A binder for this site has to satisfy a chemically mixed surface, where nonpolar side chains that favor burial lie among charged and polar groups that need partners once water is displaced. The target is a domain-containing bacterial protein of the HicB-like antitoxin family, and the binder is an 85-residue minibinder.

Target sequence: MKKHFPVIIEQDGDGVYIVECPILKGCRSYGHTIDEAMKNIGEAIAVSVEDDFQESDISFIGMRDLELAV

Starting binder: SERERRYPFLGISFFVNRYALLYQEGQEGLEGFSKEQAKIALEAVDEAEENGGSIEELKRLAKNYSEIVQKALNKAIADVEAELQ

A model of the two together, with the target as the first chain:
Amino acid sequence: MKKHFPVIIEQDGDGVYIVECPILKGCRSYGHTIDEAMKNIGEAIAVSVEDDFQESDISFIGMRDLELAV
Amino acid sequence: SERERRYPFLGISFFVNRYALLYQEGQEGLEGFSKEQAKIALEAVDEAEENGGSIEELKRLAKNYSEIVQKALNKAIADVEAELQ
């Protein structure tokens, strides 16, 4: 059975992709391409997830980057 | 760059996960380093990062853990240092 894990992707000033699964504590990784980073966070998720992991009833729809003048 | 302060712990976590996954899959990895031991090692990484974020703090914390967890953390530190060269 496949389960869903949201992944946040950021890119630092050196071009490195930083990835995190926010529903798992401390579940982070990185890669030099998006594909590499996604493979690596999959490894971290596989180590972090418990056998009794329960998916939420709340669906992840996405994140947006909002620019505001403050 | 603020990314340089963050990378050592991201790299350590990456290698810890890799060692456990490879061992679980029957590849070489780090012998005897189970998924459960990897979770313990990652807790040490998180604690060191929260307590000021130094590799020296992680090395100090590692001494409080089992031989296999300490070995994994020290290997991950060495692998991160090698990658930075």
């Amino acid at each position: 059975m496949k389960k869903h894990f949201p992944v946040i992707i950021e890119q630092d000033g050196d071009g490195v992709y930083i990835v995190e699964c926010p529903i798992l504590k401390g579940c982070r990784s990185y890669g030099h391409t998006i594909d590499e980073a996604m493979k690596n966070i999959g490894e971290a998720i596989a180590v972090s997830v418990e056998d009794d992991f329960q998916e939420s009833d709340i669906s992840f729809i996405g994140m947006r980057d909002l620019e505001l003048a403050v | 760059s603020e990314r340089e302060r963050r990378y050592p712990f991201l790299g350590i976590s990456f290698f810890v996960n890799r060692y456990a996954l490879l061992y679980q899959e029957g590849q070489e990895g780090l012998e005897g380093f189970s998924k459960e031991q990897a979770k313990i090692a990652l807790e040490a990484v998180d604690e060191a990062e929260e307590n000021g974020g130094s590799i020296e703090e992680l090395k100090r914390l590692a001494k409080n853990y089992s031989e296999i967890v300490q070995k994994a953390l020290n290997k991950a530190i060495a692998d991160v240092e090698a990658e930075l060269q």

Every structure and outcome here is a model's prediction, and none comes from experiment. Each variant is built on the incumbent, the best design so far, and compared with it. Residues belong to the binder unless identified as the target's.

## Variant 1: position 39

Problem: Lys39, in helix 3, rests against the target's Val47 and Ser48 and forms a salt bridge with its Glu50. What does K39R do?

Solution: The variant is superior by the score and becomes the incumbent. Arg39 touches the same residues and trades the salt bridge for a hydrogen bond to the target's Val47 backbone. Its long reach and broad guanidinium group probably suit the exposed carbonyls at the end of the target helix.

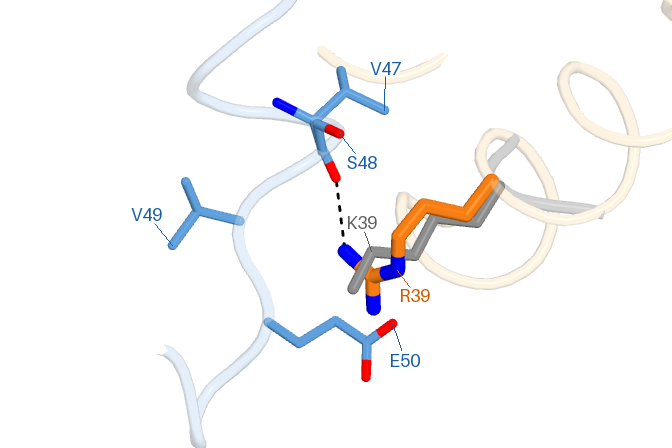
K39R beside target Val47, Ser48 and Glu50, with the old side chain gray, the new one orange and target residues blue. In every panel, a dashed line is a polar contact in that particular model; a bond that most other predictions lack is treated as absent in the text.

## Variant 2: positions 35 and 39

Problem: Lys35 and Arg39 both touch the target's Val47, and Arg39 bonds to its backbone. How do K35R and R39K fare together?

Solution: The calculation disfavors the swap, and the binder cannot be placed reliably. Total charge is unchanged, so the position of each group seems to matter. Undoing K39R plausibly contributes, while K35R is not isolated.

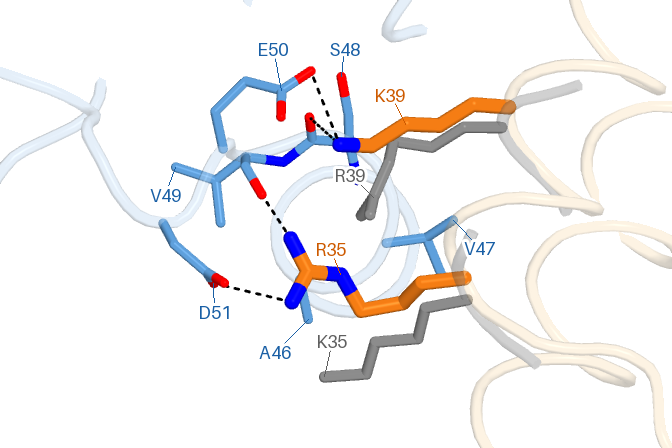
K35R and R39K near target Ala46, Val47 and Glu50.

## Variant 3: positions 6 and 38

Problem: In the incumbent, Arg6 in helix 1 has no stable partner, and Ala38 in helix 3 only grazes the target's Val47. What follows from R6F and A38I?

Solution: This variant is far inferior by the score, with no dependable pose. Isoleucine may crowd the target helix, or phenylalanine may suit the nearby acidic residues poorly, but the two effects cannot be separated.

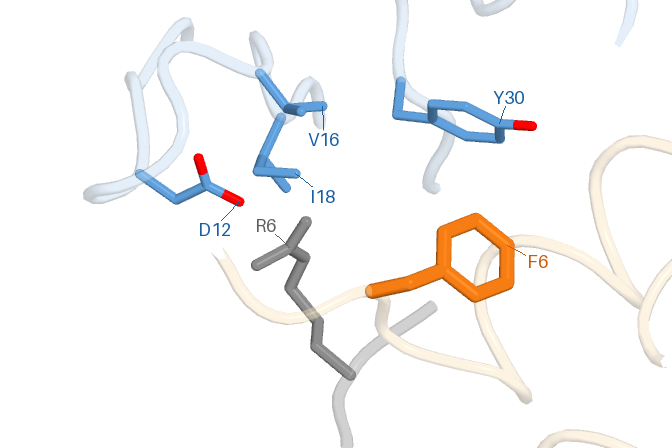
R6F, laid onto the earlier design's pose, near target Asp12, Val16, Ile18 and Tyr30.

## Variant 4: position 39

Problem: Arg39 bonds to the target's Val47 backbone and lies against its Val47, Ser48 and Glu50. How does R39H compare?

Solution: Histidine is disfavored by the calculation. It retains the backbone bond, but both it and Leu21 lose their packing on the target's Val47. New contacts from Ala20, Lys35 and Glu83 do not compensate. A shorter, mostly neutral side chain probably fits this acidic edge less well.

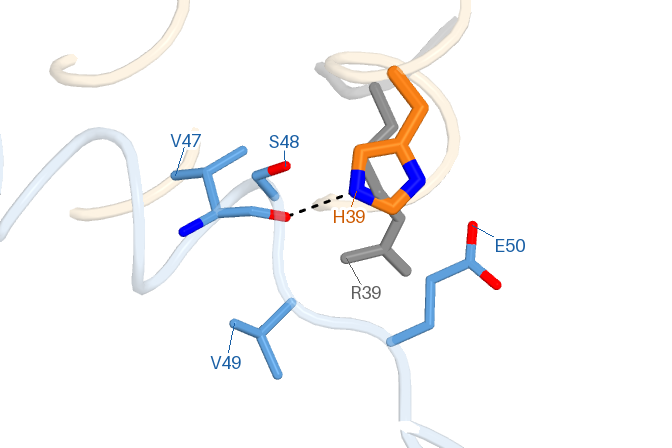
R39H beside target Val47, Ser48 and Glu50.

## Variant 5: position 39

Problem: Arg39 offers the target's Val47 both nonpolar contact and a backbone hydrogen bond. What happens with R39I?

Solution: The score falls far below the incumbent's, and the binding mode becomes uncertain. Isoleucine has neither charge nor a side-chain donor, which suggests that nonpolar contact alone is insufficient here.

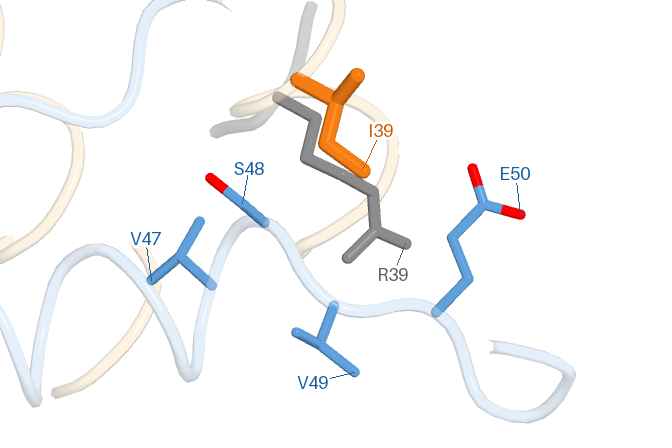
R39I near target Val47, Ser48 and Glu50.

## Variant 6: position 17

Problem: Asn17, in helix 2, sits against the target's Ala44 and Val47. What is the effect of N17Y?

Solution: The variant is inferior by the score. Tyr17 keeps both contacts and bonds to the target's Gly26 backbone, but Arg39 stops packing on the target's Val47. The large ring may disturb its neighbors at a cost the added bond cannot repay.

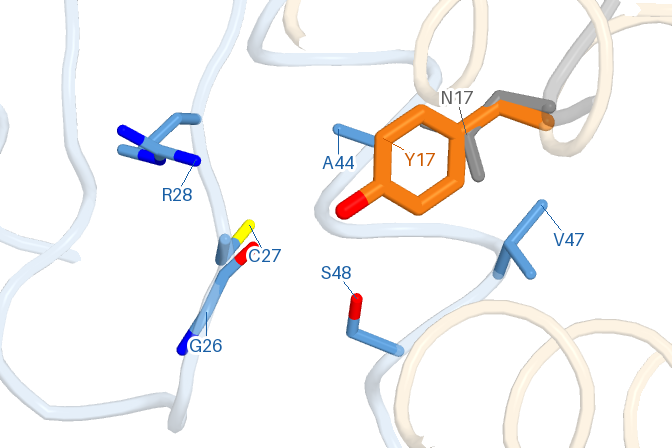
N17Y among target Gly26, Ala44 and Val47.

## Variant 7: positions 10 and 14

Problem: In helix 2, Leu10 touches the target's Ile18, Arg28 and Tyr30, while Phe14 touches its Tyr30 and Asn40. How do L10F and F14A perform?

Solution: The calculation disfavors the pair and finds no reliable arrangement. Moving the aromatic bulk one helical turn could crowd the target's strands and leave a gap by its Asn40, though neither mutation is tested alone.

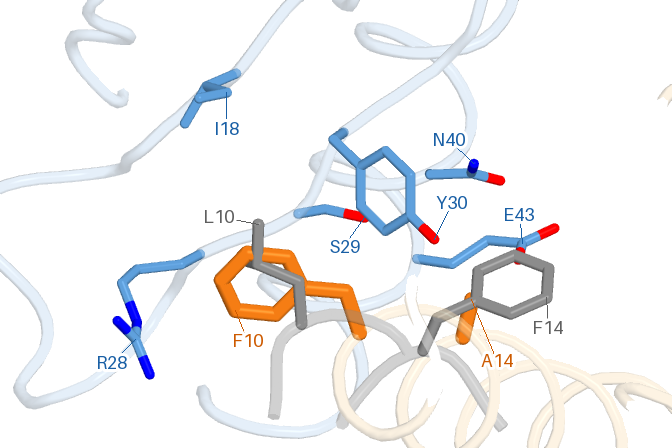
L10F and F14A near target Ile18, Arg28, Tyr30 and Asn40.

## Variant 8: position 21

Problem: Leu21, in helix 2, lies against the target's Glu43 and Val47. Where does L21G leave the design?

Solution: It is inferior by the score. Gly21 makes no lasting contact, although Lys35 gains a bond to the target's Val49 backbone. Lost nonpolar packing is a likely cause, and glycine also tends to destabilize helices.

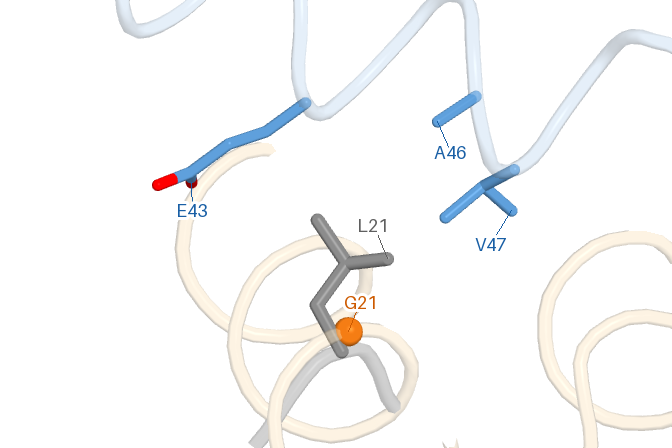
L21G beside target Glu43, Ala46 and Val47.

## Variant 9: positions 2 and 39

Problem: Glu2, in helix 1, has no regular partner, while Arg39 engages the target's Val47, Ser48 and Glu50. What do E2D and R39A do?

Solution: They are strongly disfavored by the calculation, and the pose is unresolved. E2D is not separately tested, but the other results at position 39 make the loss of arginine the likelier cause.

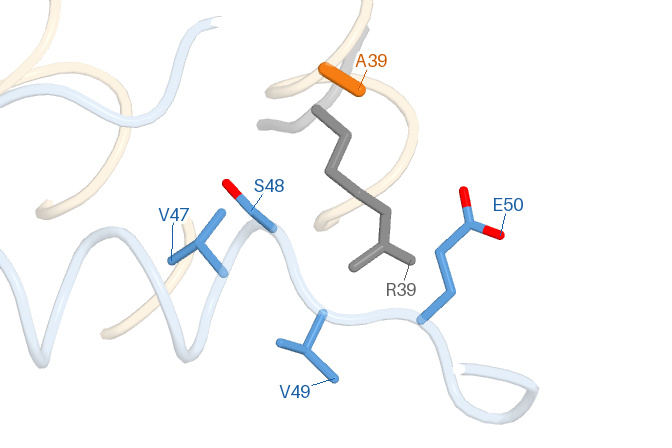
R39A near target Val47, Ser48 and Glu50.

## Variant 10: positions 6 and 14

Problem: Arg6 lacks a consistent contact, and Phe14 rests on the target's Tyr30 and Asn40. How do R6N and F14W compare?

Solution: The incumbent remains superior by the score. Asn6 finds no partner, and Trp14 hydrogen-bonds to the target's Asn40 but leaves its Tyr30. The indole may be too bulky to engage both, though R6N could also contribute.

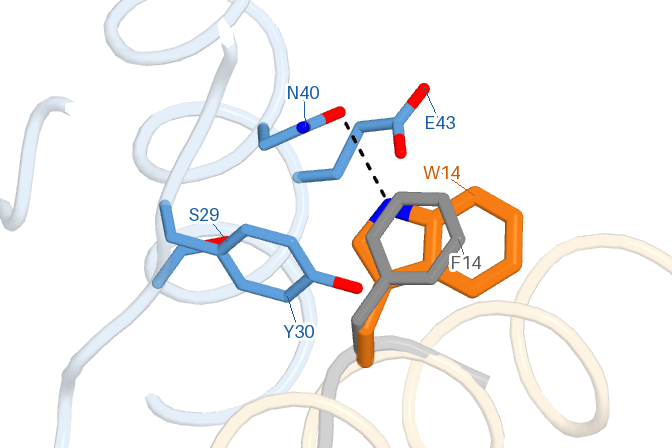
F14W near target Tyr30 and Asn40.

## Variant 11: positions 14 and 47

Problem: Phe14 spans the target's Tyr30 and Asn40, while Glu47 in helix 3 has no steady partner. What results from F14Q and E47K?

Solution: The calculation favors this variant, which becomes the incumbent. Gln14 packs against the target's Ser29, Tyr30 and Asn40, bonding to the Tyr30 backbone and to Asn40. Tyr7 now bonds to the target's Arg28 and Arg18 to its Asn40, while Glu49 loses its salt bridge with the target's Arg28.

A slender amide plausibly satisfies polar groups that phenylalanine only covers. Lys47 makes no stable contact, but its charge could help against this acidic target, so neither mutation earns sole credit.

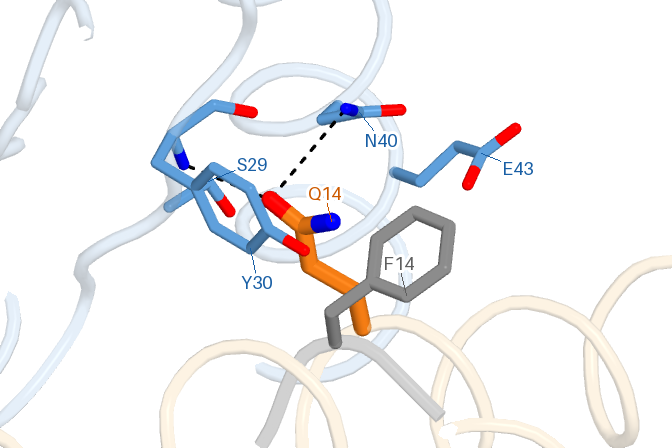
F14Q among target Ser29, Tyr30 and Asn40.

## Variant 12: positions 3 and 4

Problem: In helix 1, Arg3 touches the target's Ile18, and Glu4 has no regular contact. What do R3M and E4D change?

Solution: The variant is about level by the score, so the incumbent stays. Neither new residue engages the target. Tyr7 shifts from the target's Arg28 to its Asp12 and Val16, and Gln14 loses its bond to the target's Asn40. These changes may offset one another or matter little.

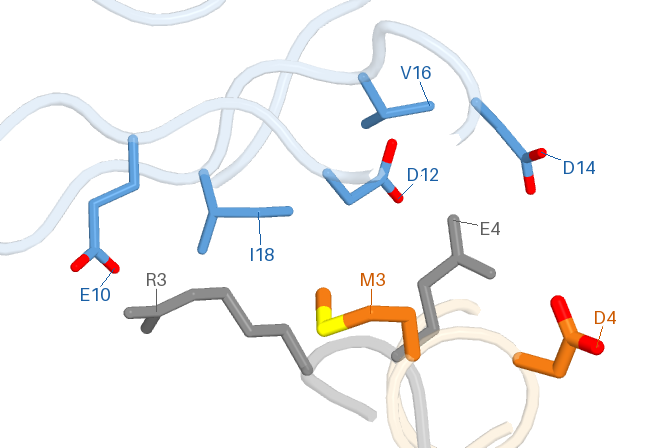
R3M and E4D near target Asp12, Val16 and Ile18.

## Variant 13: positions 7 and 39

Problem: Tyr7, in a loop, packs on and bonds to the target's Arg28. Arg39 now combines its bond to the target's Val47 backbone with a salt bridge to its Glu50. How do Y7W and R39H fare?

Solution: The pair is heavily disfavored by the calculation. Trp7 rests on the target's Tyr30 without a hydrogen bond, and His39 keeps the backbone bond but loses the target's Glu50. Gln14 and Lys35 gain bonds to the target's Ser29 and Val49 backbone, respectively. R39H alone was disfavored earlier, and losing the tyrosine hydroxyl may add to the cost.

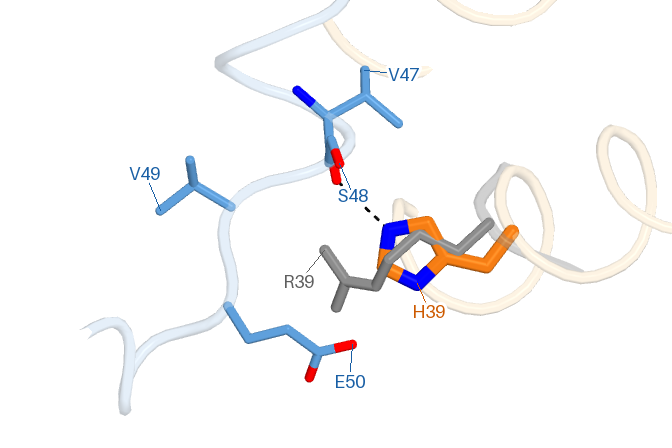
R39H beside target Val47 and Glu50.

## Variant 14: positions 11 and 15

Problem: In helix 2, Gly11 just brushes the target's Tyr30, and Phe15 has no persistent contact. What follows from G11A and F15H?

Solution: Superior by the score, this variant becomes the incumbent. Ala11 packs on the target's Tyr30, His15 stays unengaged, and Tyr7 moves from the target's Arg28 to its Asp12 and Val16. The methyl group may fill a small gap and steady the helix, but F15H could share the credit.

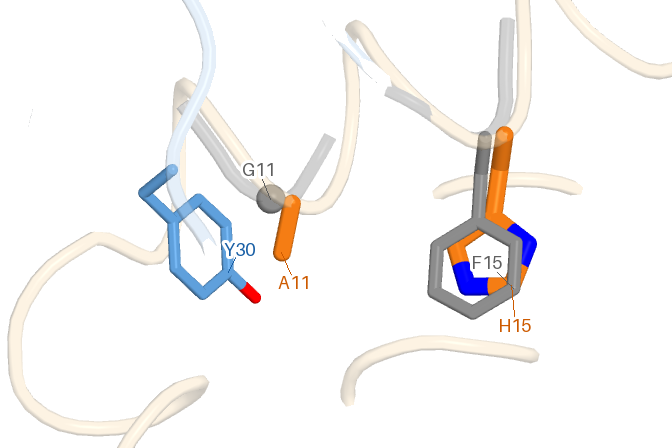
G11A and F15H near target Tyr30.

## Variant 15: position 48

Problem: Ala48, in helix 3, has no steady contact with the target. What does A48V do?

Solution: The score is essentially unchanged, and the incumbent stays. Val48 also makes no contact, probably because it lies too far from the interface.

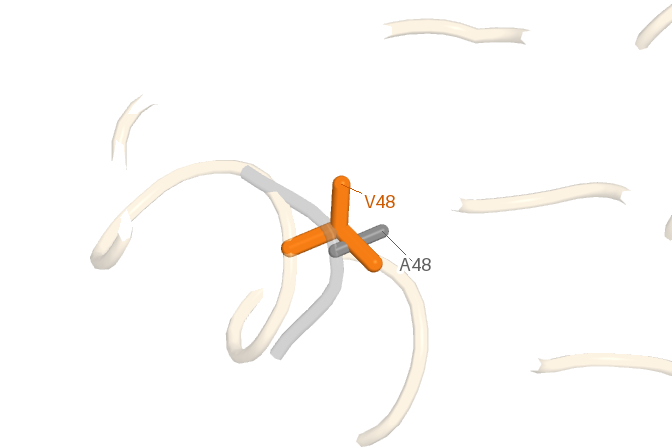
A48V, with no target residue close enough to be drawn.

## Variant 16: positions 4 and 24

Problem: Neither Glu4 in helix 1 nor Gln24 in helix 2 has a lasting target partner. How do E4Q and Q24E compare?

Solution: The calculation has no clear preference, so the incumbent is retained. Both positions remain unengaged, and the net charge is the same, which fits the result.

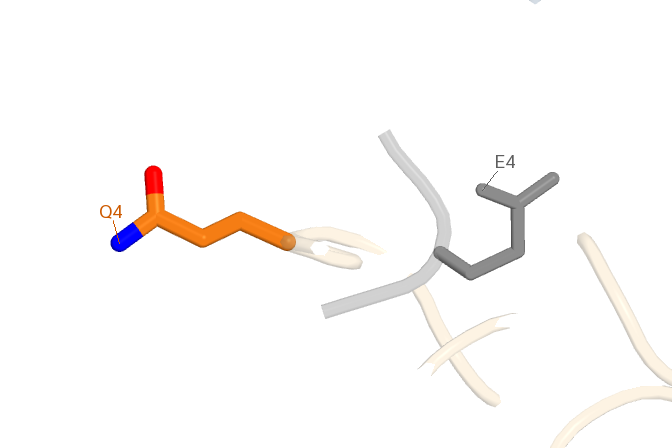
E4Q, with the old binder laid onto the new pose and no target residue close enough to be drawn.

## What the target asks of a binder

The best design is variant 14, carrying K39R, F14Q, E47K, G11A and F15H. It is far superior to the start by the score, and its interface is predicted with confidence.

Final binder: SERERRYPFLAISQHVNRYALLYQEGQEGLEGFSKEQARIALEAVDKAEENGGSIEELKRLAKNYSEIVQKALNKAIADVEAELQ

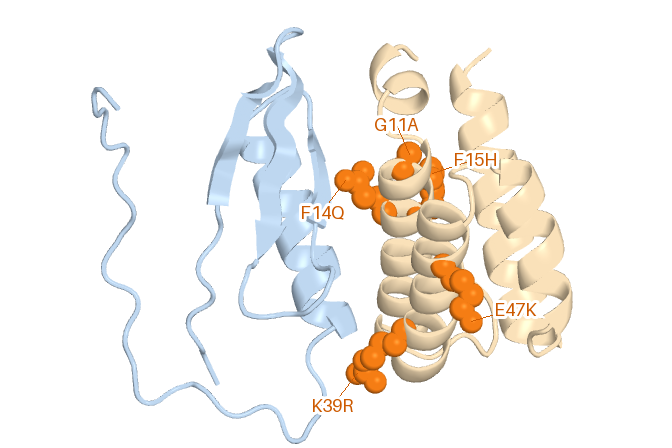
The final complex, with the target pale blue, the binder pale orange and side chains that differ from the start as orange spheres.

At the end of the target helix, the predictions favor arginine at position 39, bonding to the target's Val47 and Val49 backbone beside its Glu50. Asn17, Leu21 and Lys35 surround the target's Val47, with a compact side chain preferred at 17 and leucine preferred to glycine at 21.

Around the target's Tyr30, the favored design has Leu10, a small Ala11 and a polar Gln14 that reaches the strand backbone, although the last two arrive with companion mutations. Tyr7 bonds to the target's Asp12, Arg6 pairs with its Asp12 and Asp14, and Arg18 pairs with its Glu43.

The predictions argue against shorter or nonpolar residues at 39 and tyrosine at 17. Extra bulk at 6, 7, 10, 14 or 38 is also suspect, though it appears only in paired mutations. The changes tried at 3, 4, 24 and 48 make little computed difference, and an added hydrogen bond does not guarantee a gain when existing packing is lost.